The target is a beta/gamma crystallin from Nocardia.

Target sequence: MTRSALRRTVAMIGAGGALAGAVVAGAGVAAAAEVPAYGNVRYVFCSDVQADNEITYYDALGKRDEVVTLTDPMEGDRWCRNVDAFFVKKSYIWSAIAHPEARYAYAAVYVNGKLVARDEDRSTYGYASAHAM

Starting minibinder sequence: NLRRQFEEAKRRAEDLYERLKAMGALNLAPPPGGGRGPFRNNRKAPAAARPDLRELAALIRKLKRLKAAIEAQ

The predicted pose of the binder on its target:
Amino acid sequence: MTRSALRRTVAMIGAGGALAGAVVAGAGVAAAAEVPAYGNVRYVFCSDVQADNEITYYDALGKRDEVVTLTDPMEGDRWCRNVDAFFVKKSYIWSAIAHPEARYAYAAVYVNGKLVARDEDRSTYGYASAHAM
Amino acid sequence: NLRRQFEEAKRRAEDLYERLKAMGALNLAPPPGGGRGPFRNNRKAPAAARPDLRELAALIRKLKRLKAAIEAQ
Repeated sequence: MTRSALRRTVAMIGAGGALAGAVVAGAGVAAAAEVPAYGNVRYVFCSDVQADNEITYYDALGKRDEVVTLTDPMEGDRWCRNVDAFFVKKSYIWSAIAHPEARYAYAAVYVNGKLVARDEDRSTYGYASAHAM
Repeated sequence: NLRRQFEEAKRRAEDLYERLKAMGALNLAPPPGGGRGPFRNNRKAPAAARPDLRELAALIRKLKRLKAAIEAQ
């Protein structure tokens, strides 16, 4: 994908799935996800293990740590669950999922319906975790 | 008068938020910067803060409903 380097110019959106353009991939840390005041956030958590997933997310009262069962079956022997939050202040946000027996983990954050962060892990060692920030 | 109700709830929620923050009752630790952090460290709010936390949670739900209703007009 030569576009990015040579053009250094405005990023082209439209690039659907060929995203090598791990967009700001390596610099993701600099682009922590944000929510505006009175924004709606949806966290998506997925794993190939349904029960006993450790999840972390932020809501308006701060950081939440929970152990959950993923309720929504997905293709590929995977399971997902959404958590919705509404904020009263502009905030940085972050979420995570992990399970010691998982070999797949996915975390995503949507702010007002728009994907702002995601992460995916396909561990070959039998432990997977993902952090969306 | 949905807008007035929203502004009243907003004022109360922001006041409660600042009070709870000042007493350390909110889990506002920043996310880990370098990757995985401990996921099982829950801090408990002081017992004296629990009524205010319940009220703030109720106001947050109300503000969400009112905002949606205002936007639907």

All structures and binding outcomes here are computer predictions, not measurements.

Q: Lys64, in the binder's second helix, rests against the target's Phe86. What is the verdict on K64R?

A: Neutral, as predicted, so the starting binder remains the parent sequence. Arg64 also rests on Phe86, suggesting that either long, positive side chain serves.

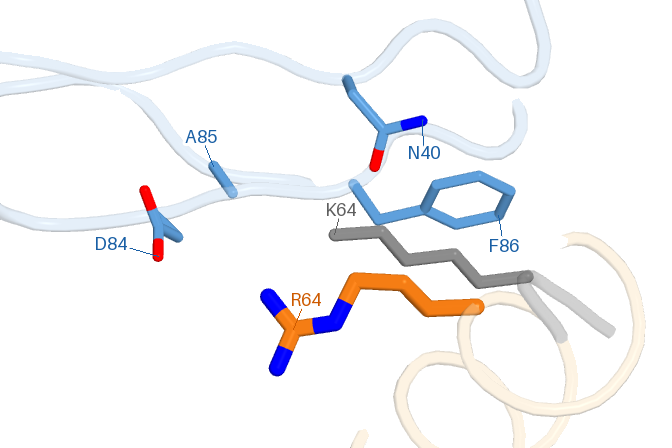
K64R beside target Asn40, Asp84, Ala85 and Phe86, with the old side chain gray, the new one orange and target residues blue. These views use one predicted model apiece and draw its polar contacts as dashes; the text follows the consensus of the predictions, so the two can differ.

Q: Consider F39V, at a binder loop residue touching target Glu54 and Ala98. Does it raise, lower or preserve binding?

A: It preserves predicted binding and is not kept. Val39 only grazes target Thr56, Lys63 and Asp65, so the ring's contacts seem dispensable.

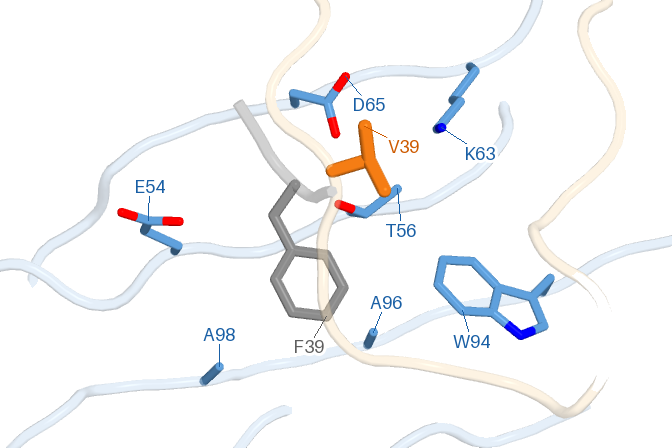
F39V with target Glu54, Thr56, Lys63, Asp65 and Ala98.

Q: Leu56, in the binder's second helix, touches target Leu61. True or false: L56Y would favor binding.

A: True in the model, and this design becomes the parent sequence. Tyr56 lies against target Ala60 and Leu61 and hydrogen-bonds to the Ala60 backbone, probably helping through both ring and hydroxyl. Binder Ile60 also reaches target Val88, and binder Lys67 bonds to the backbone of target Tyr38.

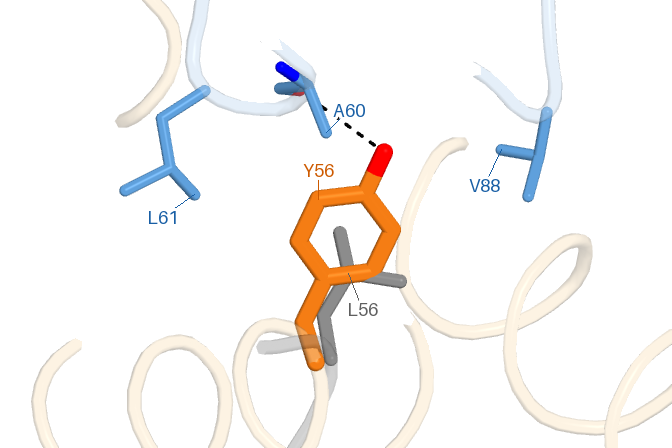
L56Y with target Ala60, Leu61 and Val88.

Q: Leu26, in the binder's loop, also touches target Leu61. Would the L26I variant lose grip?

A: Yes, its predicted grip loosens sharply, and no reliable bound arrangement emerges. Isoleucine is similarly hydrophobic but branches nearer the backbone, which may distort the loop.

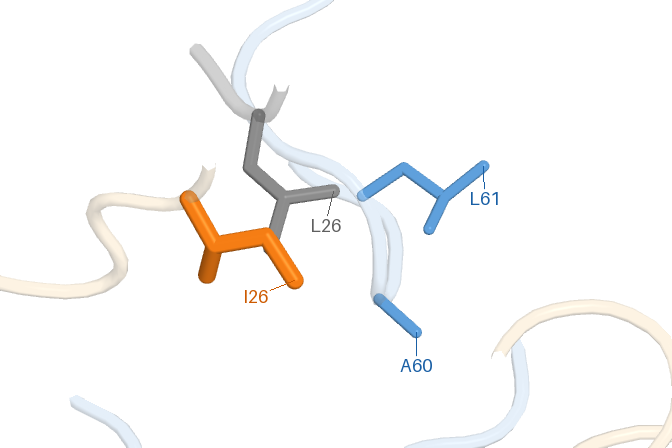
L26I with target Ala60 and Leu61.

Q: The backbone of binder loop residue Ala29 hydrogen-bonds to target Tyr58. How does binding shift, if at all, with A29L?

A: Predicted binding shifts far downward. The binder cannot be placed with confidence, perhaps because leucine is too bulky where the loop runs close to the target.

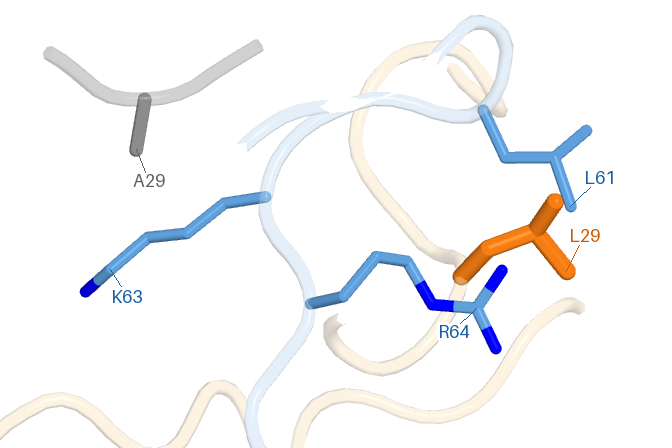
A29L laid onto the earlier design's pose, with target Leu61, Lys63 and Arg64.

Q: Binder loop residue Pro31 nestles among target Tyr58, Tyr92 and Trp94. How does P31N alter recognition?

A: Modelled recognition worsens greatly, leaving the pose uncertain. Proline likely both stiffens the loop and fits these aromatic faces, which a flexible, polar asparagine would do poorly.

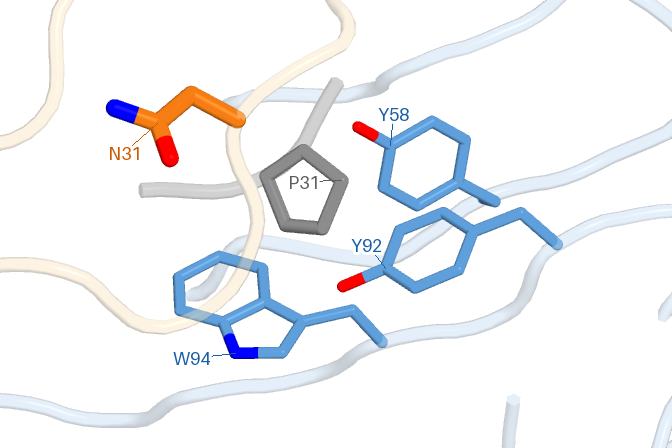
P31N with target Tyr58, Tyr92 and Trp94.

Q: Phe6, in the binder's first helix, touches target Tyr38, while Ile60, in its second, touches target Ala60, Phe86 and Val88. What is the verdict on F6W+I60V?

A: Strongly beneficial in the prediction, and both swaps join the parent sequence. Trp6 still meets Tyr38, and Val60 retains Ala60 and Phe86. Binder Ala13 now touches Val88, while binder Arg36 leaves target Tyr127. A broader ring or a trimmer side chain may seat the helices better, but neither swap can be credited alone.

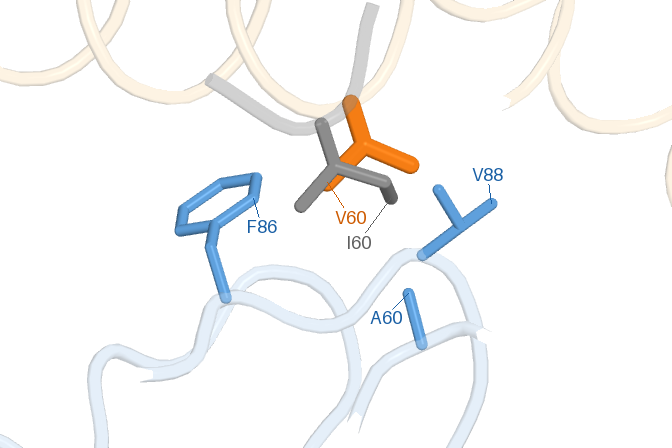
I60V with target Ala60, Phe86 and Val88.

Q: Consider Y56V, where the binder's tyrosine touches target Ala60, Leu61 and Val88 and bonds to the Ala60 backbone. Does it raise, lower or preserve binding?

A: It lowers predicted binding steeply. Val56 reaches only Leu61, the binder shifts, and its Pro30 and Pro31 lose contacts with target tyrosines. As with leucine, the missing reach and hydroxyl probably matter.

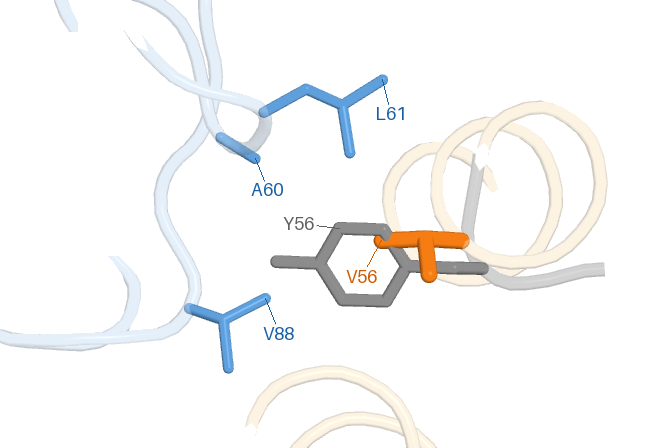
Y56V with target Ala60, Leu61 and Val88.

Q: Binder loop residue Asn27 pairs backbones with target Leu61 and Lys63, and its side chain bonds to the Lys63 backbone. Binder Pro31 sits in the target's aromatic cluster. True or false: N27Y+P31L would favor binding.

A: False; it is predicted to disfavor binding. Tyr27 keeps only backbone pairing and packing with Lys63, Leu31 finds no lasting partner, and binder Tyr56 loses its hydrogen bond. Either swap could be responsible.

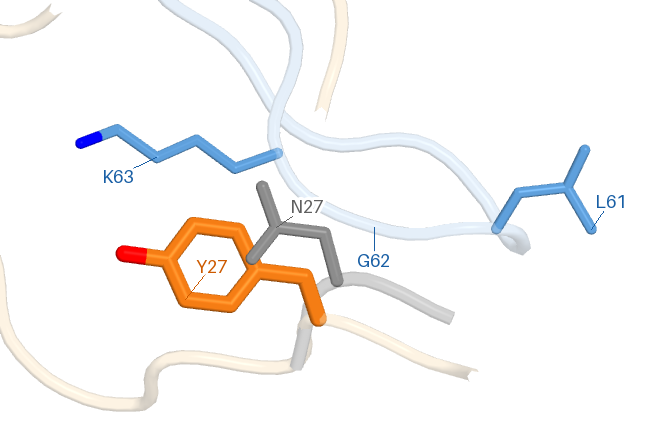
N27Y with target Leu61, Gly62 and Lys63.

Q: The binder's loop residue Arg36 brushes target His131, and its second-helix Lys67 touches target Phe86 and bonds to the target's Tyr38 backbone. Would R36N+K67V lose grip?

A: Yes, its computed grip loosens. Asn36 makes no stable contact, and Val67 keeps only Phe86. The lost hydrogen bond is a plausible cause, though this design does not separate the swaps.

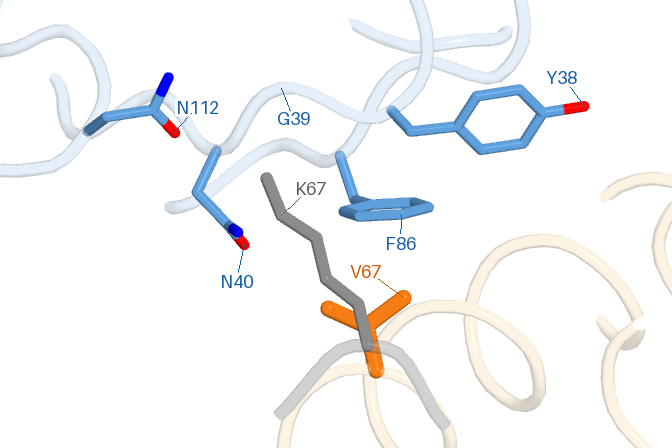
K67V with target Tyr38, Asn40 and Phe86.

Q: Tyr17, in the binder's first helix, lies against target Lys89. How does binding shift, if at all, with Y17Q?

A: It shifts far downward in the model, with no dependable pose. Glutamine presumably cannot replace the flat ring that supports the lysine's hydrocarbon stretch.

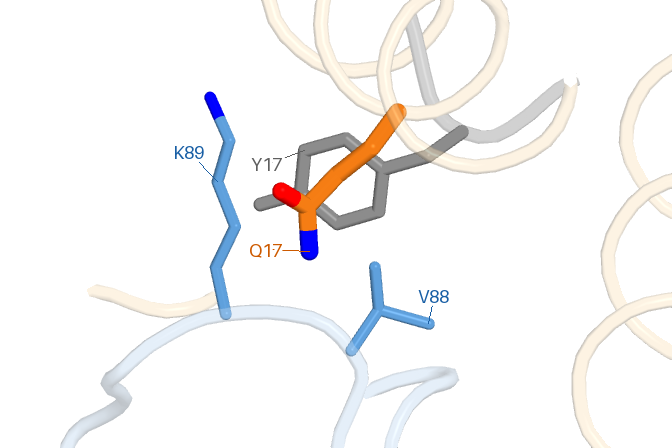
Y17Q with target Val88 and Lys89.

Q: Ala57, in the binder's second helix, has no consistent contact with the target. How does A57Q alter recognition?

A: Predicted recognition improves, and the swap enters the parent sequence. Gln57 reaches target Leu61, so its extra length probably helps cover that hydrophobic side chain.

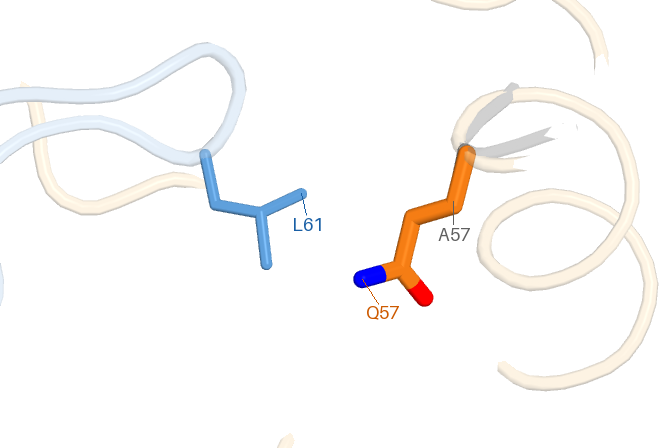
A57Q with target Leu61.

Q: Binder Lys67 still bonds to the backbone of target Tyr38 and leans on target Phe86. What is the verdict on K67G?

A: Highly detrimental to predicted binding. Gly67 keeps neither interaction, and glycine's flexibility may also weaken the helix.

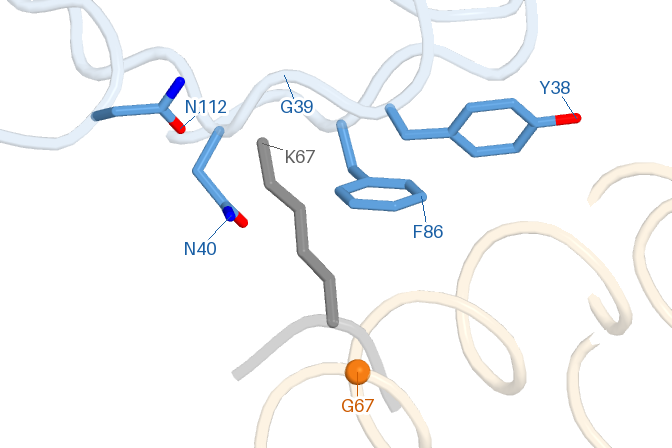
K67G with target Tyr38, Asn40 and Phe86.

Q: Consider E14V, at a first-helix binder residue that hydrogen-bonds to target Tyr38. Does it raise, lower or preserve binding?

A: It lowers computed binding greatly. Val14 holds no regular contact and the binder moves, suggesting that the glutamate's bond helps position the helix.

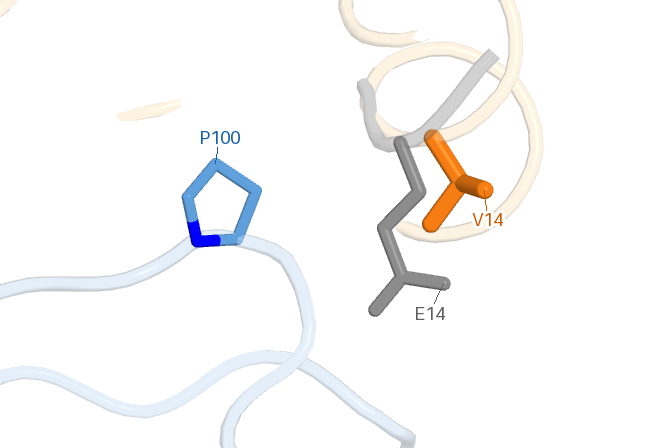
E14V with target Pro100, the old binder laid onto the new pose.

Q: Binder loop residue Arg40 hydrogen-bonds through its backbone to target Asp65. True or false: R40Y would favor binding.

A: False; predicted binding is about the same, and the parent sequence stands. Tyr40 lies against Asp65 instead, so this position seems to tolerate losing its charge.

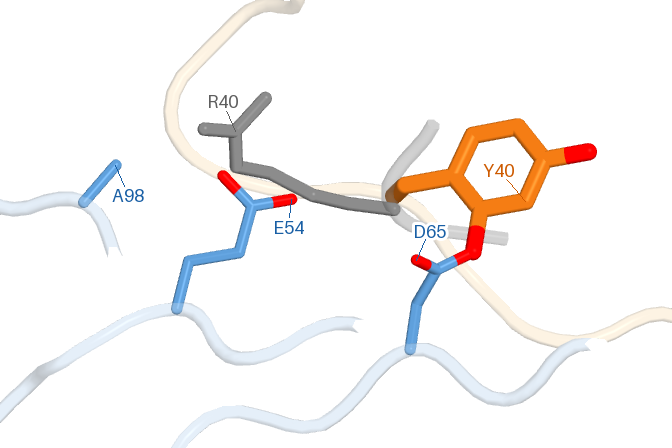
R40Y with target Glu54, Asp65 and Ala98.

Q: Binder Pro31 still contacts target Tyr58, Tyr92 and Trp94. Would the P31M variant lose grip?

A: Yes, its grip is expected to loosen. Met31 settles on no target residue, binder Ala29 loses its bond to Tyr58, and binder Pro30 leaves Tyr92, although binder Pro32 gains target Met133. Hydrophobicity apparently cannot replace proline's shape.

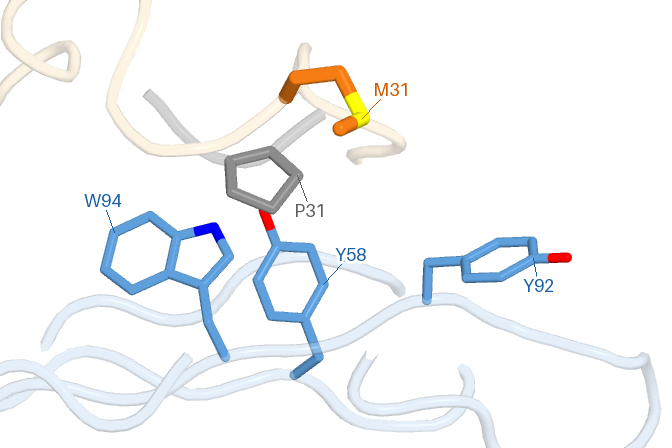
P31M with target Tyr58, Tyr92 and Trp94.

Q: In the binder's first helix, Tyr17 rests on target Lys89 and Glu18 forms a salt bridge with it. How does binding shift, if at all, with Y17M+E18K?

A: Predicted binding drops sharply, and no convincing complex forms. Losing the ring, putting a positive charge beside Lys89, or both could explain it.

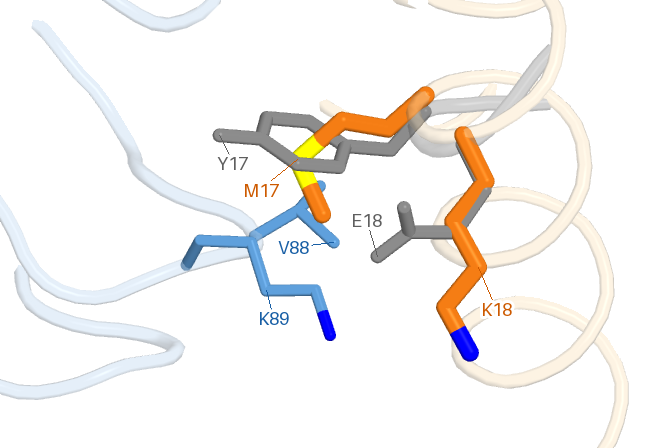
Y17M+E18K laid onto the earlier design's pose, with target Val88 and Lys89.

Q: Binder Asn27 holds target Leu61 through its backbone, and target Lys63 through both backbone and side chain. How does N27I alter recognition?

A: Modelled recognition worsens. Ile27 keeps the backbone pairing but lacks the side-chain hydrogen bond. The pose shifts and loop contacts rearrange around target Tyr58 and Tyr92, suggesting that the amide helps align the loop.

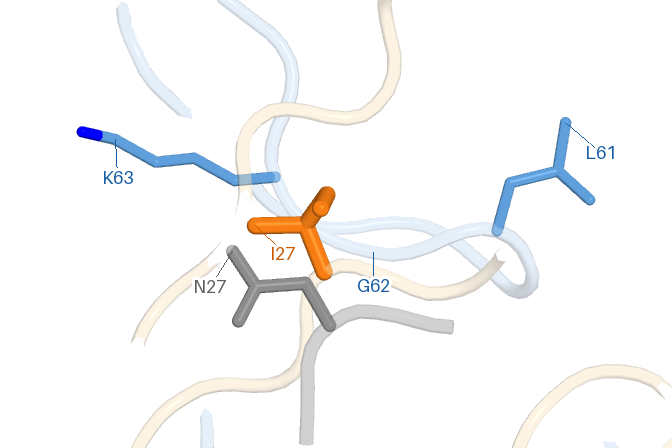
N27I with target Leu61, Gly62 and Lys63, the old binder laid onto the new pose.

Q: The binder's first-helix Lys10 touches target Tyr38, and its second-helix Lys64 touches target Phe86. What is the verdict on K10L+K64F?

A: Severely detrimental in the prediction. Leu10 retains Tyr38, and Phe64 spreads over target Asn40, Asp84, Ala85 and Phe86. Other contacts appear too, though binder Ala13 leaves target Val88. The contacts do not explain so large a decline.

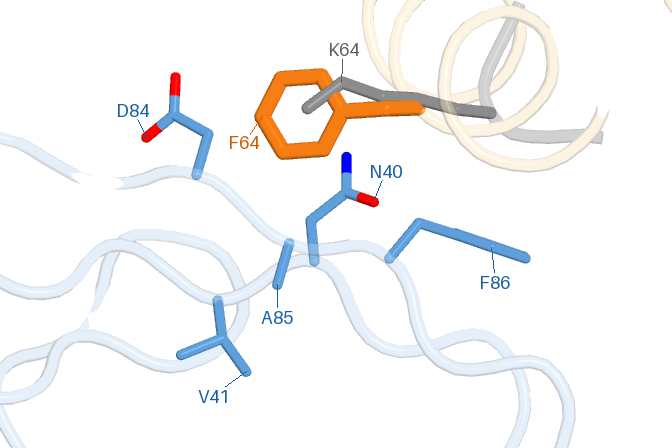
K64F with target Asn40, Asp84, Ala85 and Phe86.

The best design overall carries F6W+L56Y+A57Q+I60V and is predicted to bind far better than the start, with a confidently modelled interface.

Final sequence: NLRRQWEEAKRRAEDLYERLKAMGALNLAPPPGGGRGPFRNNRKAPAAARPDLREYQALVRKLKRLKAAIEAQ

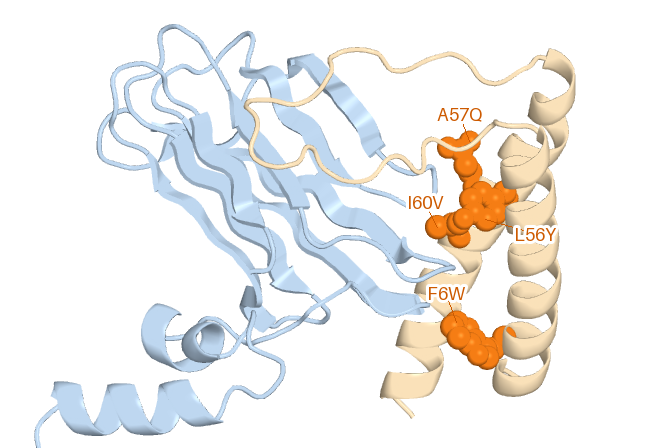
The final complex, with the target pale blue, the binder pale orange and side chains that differ from the start as orange spheres.

The predictions favor a binder that engages this target with both helices and the loop between them. On the first helix, they favor Glu14 as a hydrogen-bond partner for target Tyr38, and aromatic Tyr17, alongside acidic Glu18, against target Lys89. On the second, they favor side chains with reach: Tyr56 and Gln57 around target Leu61, and Lys67 across target Phe86, with the tyrosine and lysine also bonding to the target's backbone. Trp6 and Val60 are supported as a pair. In the loop, shape appears decisive, with a preference for Leu26, hydrogen-bonding Asn27, small Ala29 and rigid Pro31 against the target's aromatic cluster.

Binder positions 39, 40 and 64 tolerate the single swaps tried. The predictions argue against branching near the backbone at 26, adding bulk at 29, replacing Pro31, shortening the side chains at 14, 17, 56 or 67, and making the combined K10L+K64F change, whose added contacts come with much weaker modelled binding.